# Side-chain changes in a minibinder against a MADF domain-containing protein

The target was a MADF domain-containing protein from Rhipicephalinae.

Target sequence: MDVEAFLEEVRLYPFLYDKTLPNYKDKEEKMNRWDLIGVLFGLTGMQAMLKFKNVRDRWMKIVSGVESSTRSGAPGNAGKIKWPLFAIIDNILRRTPHYAEK

Starting binder sequence: MSEAERIRDGIRIERRQRRVIDKVVAYYMRQGLGEKEAKDIAAARARSLIAKAERLRDKGIEPERLERIIEALKVILAELQQ

Predicted complex (target, then binder):
């Protein structure tokens, strides 16, 4: 599956992940949107939601230092980010107040 | 939306749906199924996606976009059954 295109579609609907927006707590509207995204990508709404959650969870581990990527020549446990999706998901989530560094 | 934007959106949707269905066929052929069997499974998947899209459209969720998705899937379904 083209995960880059999937993430670009999710980015169009920030209320799915940005709790400062209207309808973030509207479970029905969010599930209907996940269902639509699922149809576009051949997933159920649940599968689409879980796919985004898995990408977000990995992003959170990387930015918090829990998932250290080993970097050639880097001291300590600092690592080179080799995850191809990082730039896309980082652009989406770093600008989201809930996930931004507090 | 202009007529040209509607045409481009429809092409993009059709390409997305074709990629979804082609991956189903390819997956099952790699598992050892014959082309007809793999296409039958892909046709069932296309019917399931159409049914989901119809339910969302009937709720009023982006009905113009969902109609384009349904149209694309119906074309693909007819091709799978040739």
């Amino acid at each position: 599956m083209d995960v880059e295109a999937f993430l670009e579609e999710v980015r169009l609907y920030p209320f799915l992940y940005d709790k400062t927006l209207p309808n973030y707590k509207d479970k029905e509207e969010k599930m209907n949107r996940w269902d639509l995204i699922g149809v576009l990508f051949g997933l159920t709404g649940m599968q689409a939601m879980l796919k985004f959650k898995n990408v977000r969870d990995r992003w959170m581990k990387i930015v918090s230092g829990v998932e250290s990527s080993t970097r050639s020549g880097a001291p300590g446990n600092a690592g080179k980010i080799k995850w191809p999706l990082f730039a896309i998901i980082d652009n989406i989530l770093r600008r989201t107040p809930h996930y931004a560094e507090k | 939306m202009s007529e040209a934007e509607r045409i481009r959106d429809g092409i993009r949707i059709e390409r997305r749906q074709r990629r979804v269905i082609d991956k189903v066929v390819a997956y099952y052929m790699r598992q050892g199924l014959g082309e007809k069997e793999a296409k039958d499974i892909a046709a069932a998947r296309a019917r399931s996606l159409i049914a989901k899209a119809e339910r969302l459209r009937d709720k009023g969720i982006e009905p113009e976009r969902l109609e384009r998705i349904i149209e694309a899937l119906k074309v693909i379904l007819a091709e799978l059954q040739q």

Every structure and binding outcome here came from a prediction of the interface, and none was measured.

## S to M at position 48

Changing S to M at position 48 left predicted binding about the same as for the starting design, which remained the running best. Neither side chain made a steady contact from this site in the binder's second helix, so methionine's extra nonpolar surface apparently went unused.

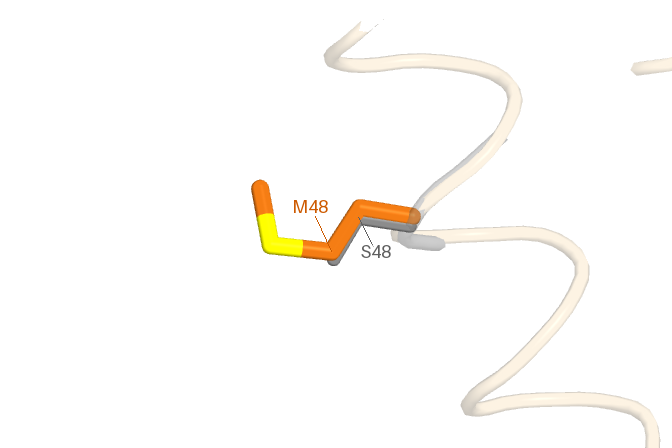
S to M at position 48, with the old side chain gray and the new one orange; target residues, blue in close-ups, were too distant to draw. In every panel, a dashed line is a polar contact in that particular model; the description keeps to bonds found in a majority of the models.

## R to K at position 16, E to Y at 62, L to W at 66

This variant was predicted to bind far more weakly. In the running best, binder R16 formed a salt bridge with target D2 and lay against target L40 and F41. Binder E62 made a hydrogen bond to target Y13 and a salt bridge with target R33, while binder L66 rested on target L36.

The variant could not be placed reliably. Two new aromatic side chains may have crowded the interface, but no single change could be blamed.

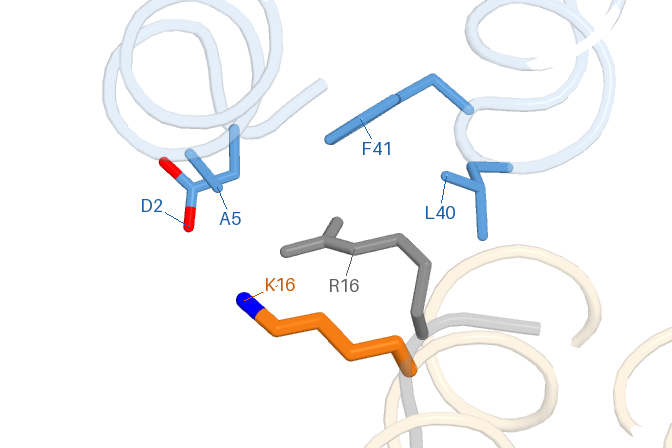
R to K at position 16, laid onto the earlier pose, with target D2, A5, L40 and F41.

## K to R at position 23

With K to R at position 23, in the first helix, the binder was predicted to hold about as tightly as before. Both side chains only grazed target M1 and D2, so the change preserved a positive charge without adding a firm contact.

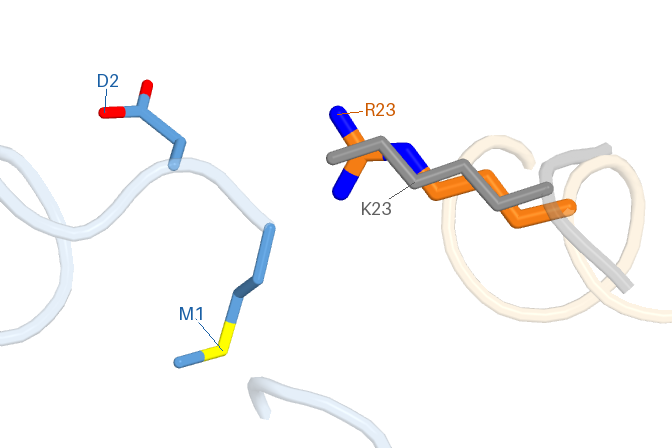
K to R at position 23, with target M1 and D2.

## R to I at position 16, R to A at 19, A to Q at 53

Much weaker binding was predicted for this combination. Binder R16 and R19 had both formed salt bridges with target D2, while binder A53 had brushed target V39. No dependable pose emerged for the variant. Removing both positive partners of the aspartate was a plausible cause, though the larger glutamine could also have contributed.

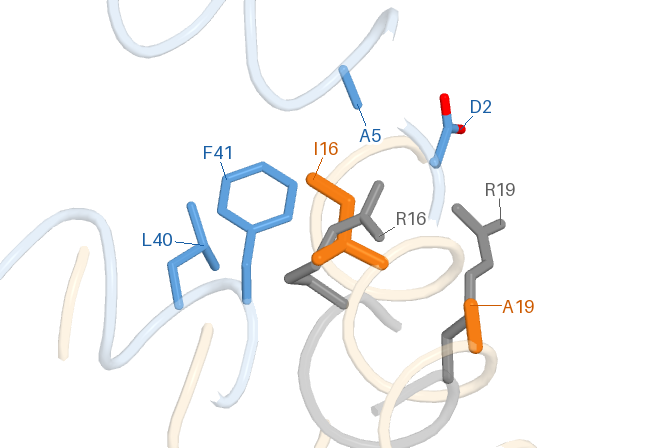
R to I at position 16 and R to A at 19, with target D2, A5, L40 and F41.

## L to T at position 56

The variant with L to T at position 56 was predicted to bind far more weakly. From the second helix, binder L56 had nestled against target D35 and L36; with threonine, the binding arrangement became uncertain. Threonine is shorter, more polar and less suited to helices, so it probably could not reproduce that packing.

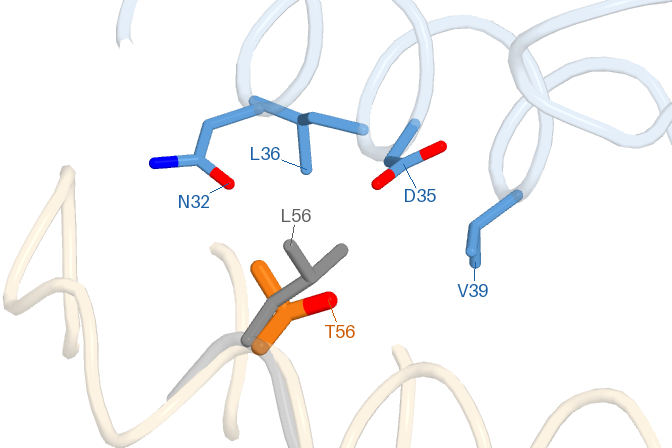
L to T at position 56, laid onto the earlier pose, with target N32, D35, L36 and V39.

## L to N at position 56

Changing L to N at position 56 also caused a large drop in predicted binding and left no trustworthy pose. Asparagine resembles leucine in outline but ends in a polar amide. Together with the threonine result, this suggested that the surface around target D35 and L36 favored a nonpolar partner.

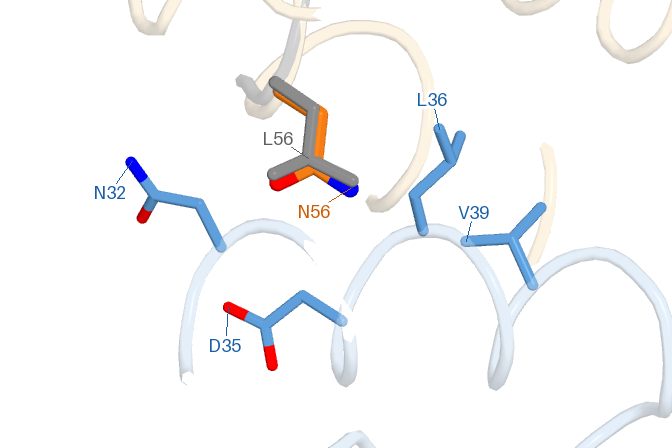
L to N at position 56, with target N32, D35, L36 and V39.

## Q to N at position 17

After Q to N at position 17, the binder was predicted to bind much more weakly. Binder Q17 had reached from the first helix to form a hydrogen bond with the backbone of target L40. The variant's contacts could not be established. One carbon shorter, asparagine may have missed that bond while offering little nonpolar surface in exchange.

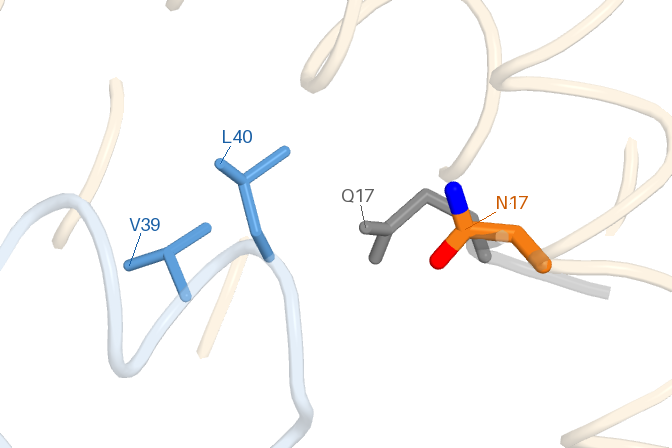
Q to N at position 17, laid onto the earlier pose, with target V39 and L40.

## R to K at position 16, K to I at 52, I to V at 69

These changes gave a variant predicted to bind more weakly. Binder K16 still lay against target F41 but lacked arginine's contacts with target D2 and L40. Binder V69 only skimmed target V39 and L40, whereas isoleucine had packed against the latter.

There were gains too: binder I52 settled onto target D35 and V39, binder L49 met target V39, and binder R65 met target L40. These apparently did not offset the losses, whose separate costs were unknown.

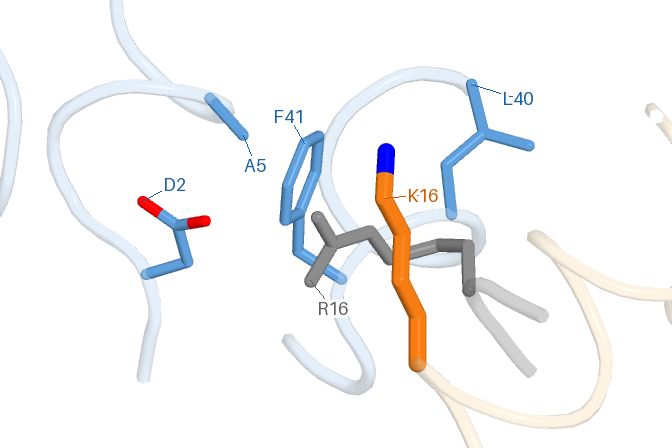
R to K at position 16, with target D2, A5, L40 and F41.

## R to P at position 16

Predicted binding fell sharply with R to P at position 16. Arginine had engaged target D2, L40 and F41, but the proline variant had no reliable placement. Proline lacks the backbone hydrogen needed for helical hydrogen bonding, so it may have distorted the first helix as well as removing contacts.

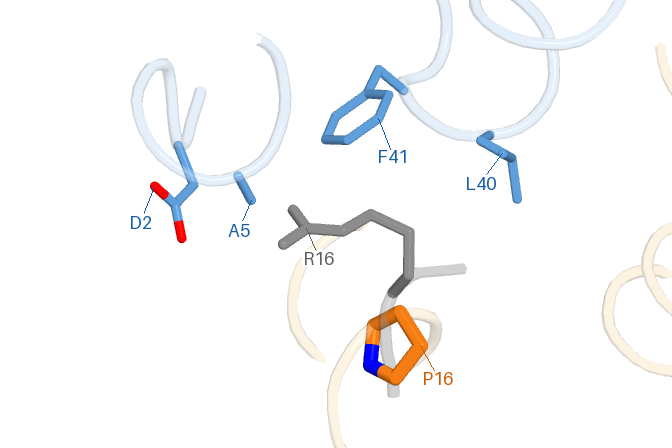
R to P at position 16, laid onto the earlier pose, with target D2, A5, L40 and F41.

## I to N at position 61

The binder carrying I to N at position 61 was predicted to bind far more weakly. Binder I61, in the loop between the second and third helices, had leaned on target N32. The variant's position on the target was unresolved. Nonpolar packing seemed to matter here, even against a polar target residue.

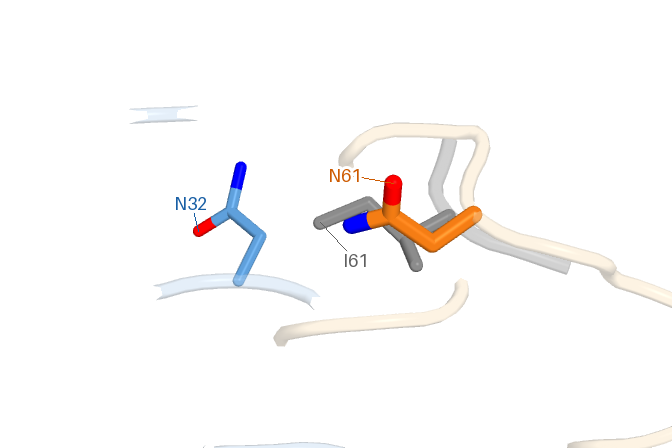
I to N at position 61, with target N32.

## R to K at position 45

With R to K at position 45, the binder was predicted to bind more tightly, and this variant became the running best. Binder R45, in the second helix, had scarcely reached target G42. Lysine both packed against that glycine and formed a hydrogen bond to its backbone. Glycine leaves the backbone accessible, and lysine's compact charged tip may have fitted there better than arginine's broad one.

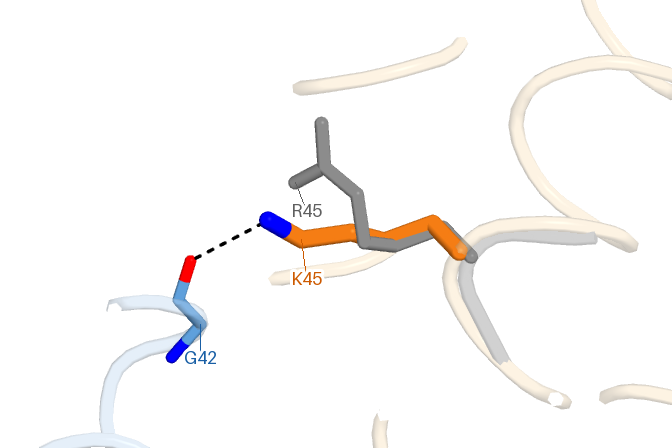
R to K at position 45, with target G42.

## R to L at position 16, K to R at 23, Y to K at 27

This variant was predicted to bind more tightly than the running best and replaced it, carrying all three changes forward with binder K45. Binder L16 kept the packing against target F41 but gave up arginine's contacts with target D2 and L40. Binder K23 had formed a salt bridge with target D2 in the preceding best, whereas binder R23 merely brushed target M1. Position 27 made no steady contact either way.

Elsewhere, binder R12 gained a hydrogen bond to the backbone of target A5. Leucine suits both helices and aromatic neighbors, and the retained binder R19 may have been partner enough for target D2. Still, the contacts did not fully explain the gain, and no change was isolated.

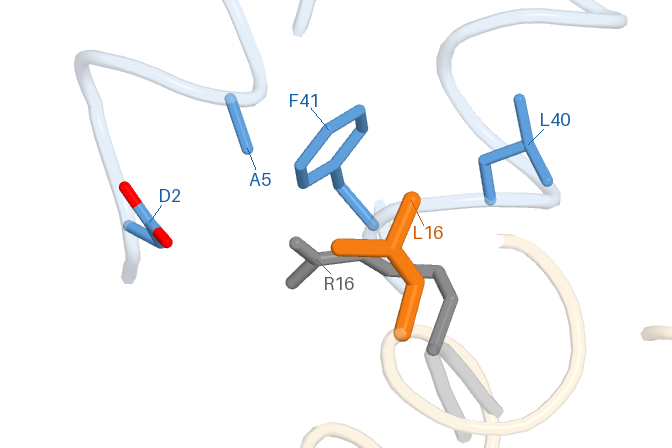
R to L at position 16, with target D2, A5, L40 and F41.

## I to V at position 61

Changing I to V at position 61 made no clear difference to predicted binding and was not kept. Valine packed against target R33 as well as N32, while binder L49 lost its contact with target G42. Unlike asparagine, valine preserved a branched nonpolar side chain, which may explain why it was tolerated.

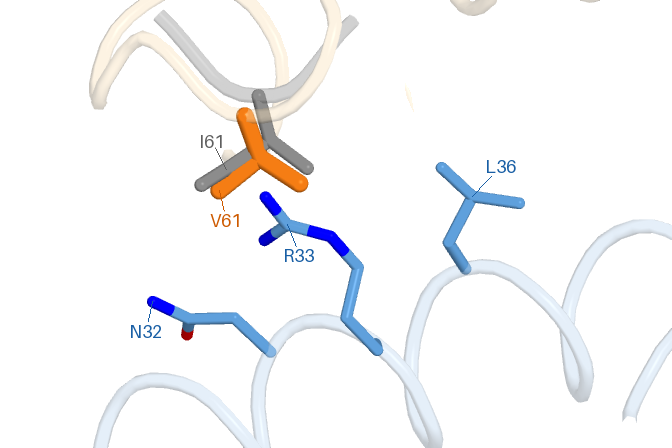
I to V at position 61, with target N32, R33 and L36.

## V to F at position 20, K to H at 52, K to P at 59

The resulting variant was predicted to bind far more weakly. Binder F20 covered target F41 and G42 as valine had, and binder H52 rested on target V39, but binder P59 lost lysine's hydrogen bond to target N32.

Binder Q17 and K45 also lost their hydrogen bonds to the target backbone, and binder R65 came near the like-charged target R33. New packing by binder Q17 and R23 apparently did not compensate. The bulky ring or the proline may have shifted the binder, though their effects could not be separated.

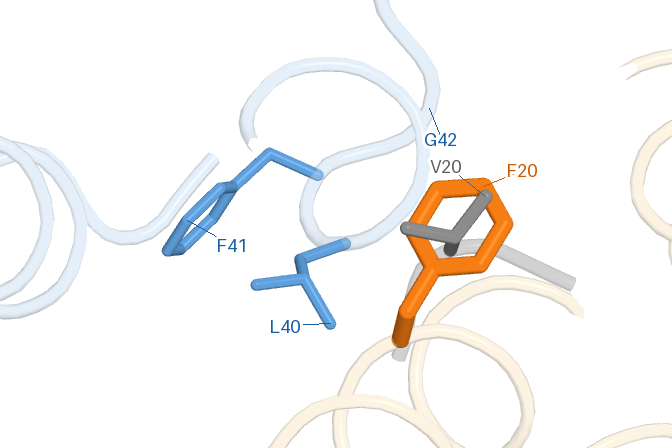
V to F at position 20, with target L40, F41 and G42.

## R to Y at position 12, Q to L at 17, I to M at 69

Predicted binding stayed about level with these changes, so the running best stood. Binder Y12 formed a hydrogen bond with target E9, replacing arginine's salt bridge there and its bond to target A5. Binder L17 traded hydrogen bonds to the backbone of target V39 and L40 for packing against the latter. Binder M69 reached target L36 as well as L40. Added nonpolar contact may have balanced the lost polar bonds.

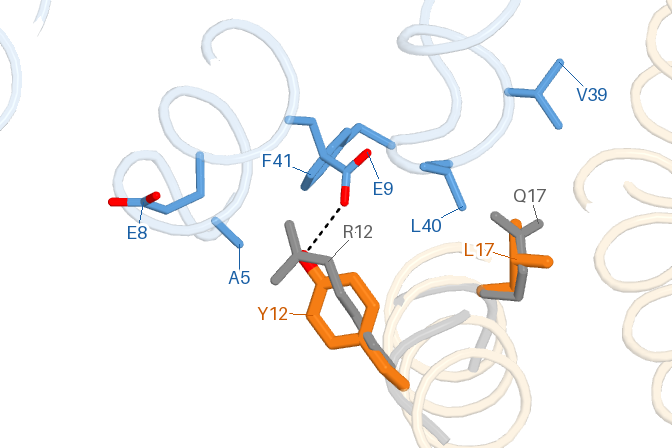
R to Y at position 12 and Q to L at 17, with target A5, E8, E9, V39, L40 and F41.

## E to S at position 71

The variant with E to S at position 71 was predicted to bind about equally well and was not kept. Neither residue at this third-helix site steadily touched the target, so the charge probably mattered little to the interface.

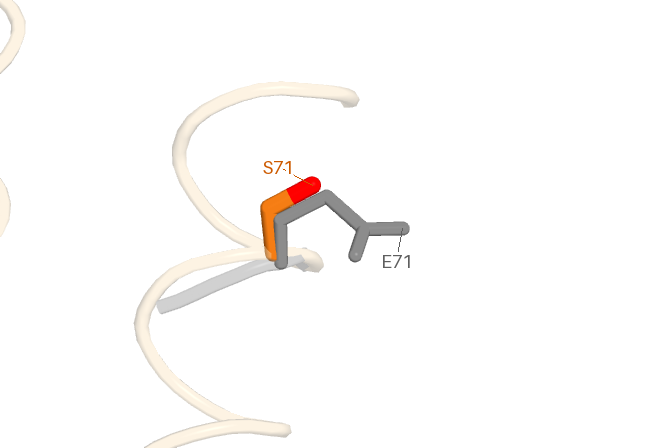
E to S at position 71, with no target residue close enough to draw.

## L to E at position 73

Changing L to E at position 73 left predicted binding essentially unaltered, and the running best stayed. Both side chains made only glancing contact with target V39 from the third helix. The site was probably peripheral enough to accept a charge.

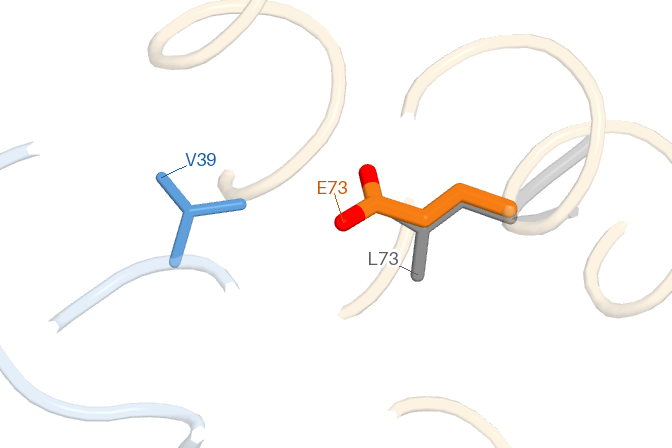
L to E at position 73, with target V39.

## Y to Q at position 28, I to V at 61, E to S at 71

This combination was predicted to bind about as tightly as the running best and was not adopted. Binder positions 28 and 71 had no lasting target contact before or after, and binder V61 maintained the packing against target N32.

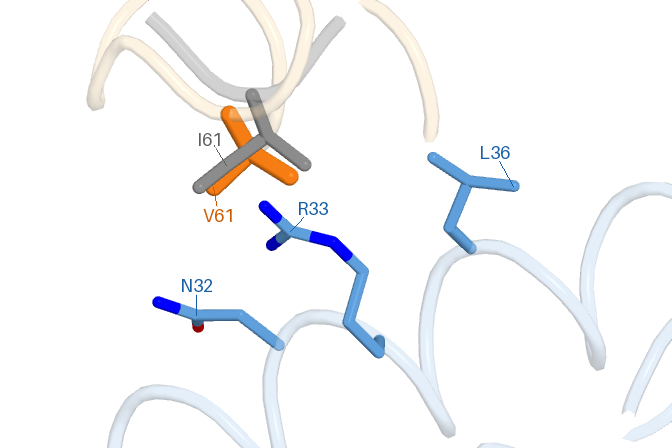
I to V at position 61, with target N32, R33 and L36.

## The overall best design

The best design combined R to L at position 16, K to R at 23, Y to K at 27 and R to K at 45. It was predicted to bind far more tightly than the start, with a confidently modelled interface.

Final binder sequence: MSEAERIRDGIRIERLQRRVIDRVVAKYMRQGLGEKEAKDIAAAKARSLIAKAERLRDKGIEPERLERIIEALKVILAELQQ

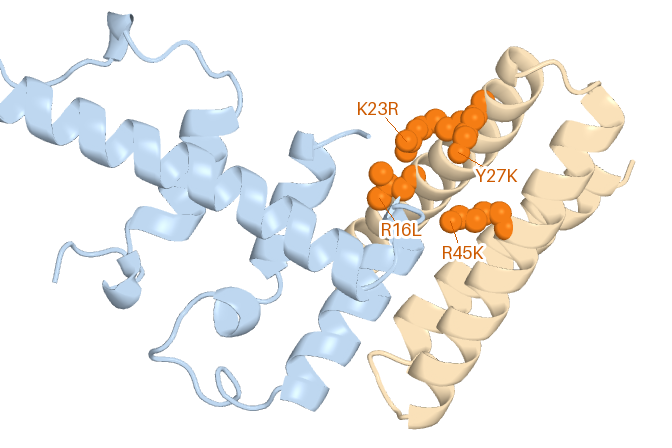
The final complex, with the target pale blue, the binder pale orange and the changed side chains as orange spheres.

## What this target wanted from a binder

The predictions favored nonpolar side chains over the target stretch from N32 to G42. Binder I13 and I69 covered target L40, binder L16 and V20 met target F41, binder L49 met target V39, and binder L56 and L66 lay against target L36. Leucine was preferred at binder position 56, while isoleucine or valine served at 61.

Around this patch, they favored well-placed polar groups: binder K45 and Q17 bonding to the target backbone, binder R19 pairing with target D2, and binder R12 and R65 with target E9. Binder K59 and E62 added hydrogen bonds to target N32 and Y13, respectively. Of these, lysine at 45 was the only gain traced to a single change, and leucine at 17 was tolerated in combination.

The predictions argued against small polar residues at binder position 56, asparagine at 17 or 61, and proline at 16. Combined changes also cautioned, less directly, against aromatic bulk at 20, 62 and 66, proline at 59, and removing the positive charges at 16 and 19 together. Changes at outlying positions such as 48, 71 and 73 offered no predicted benefit.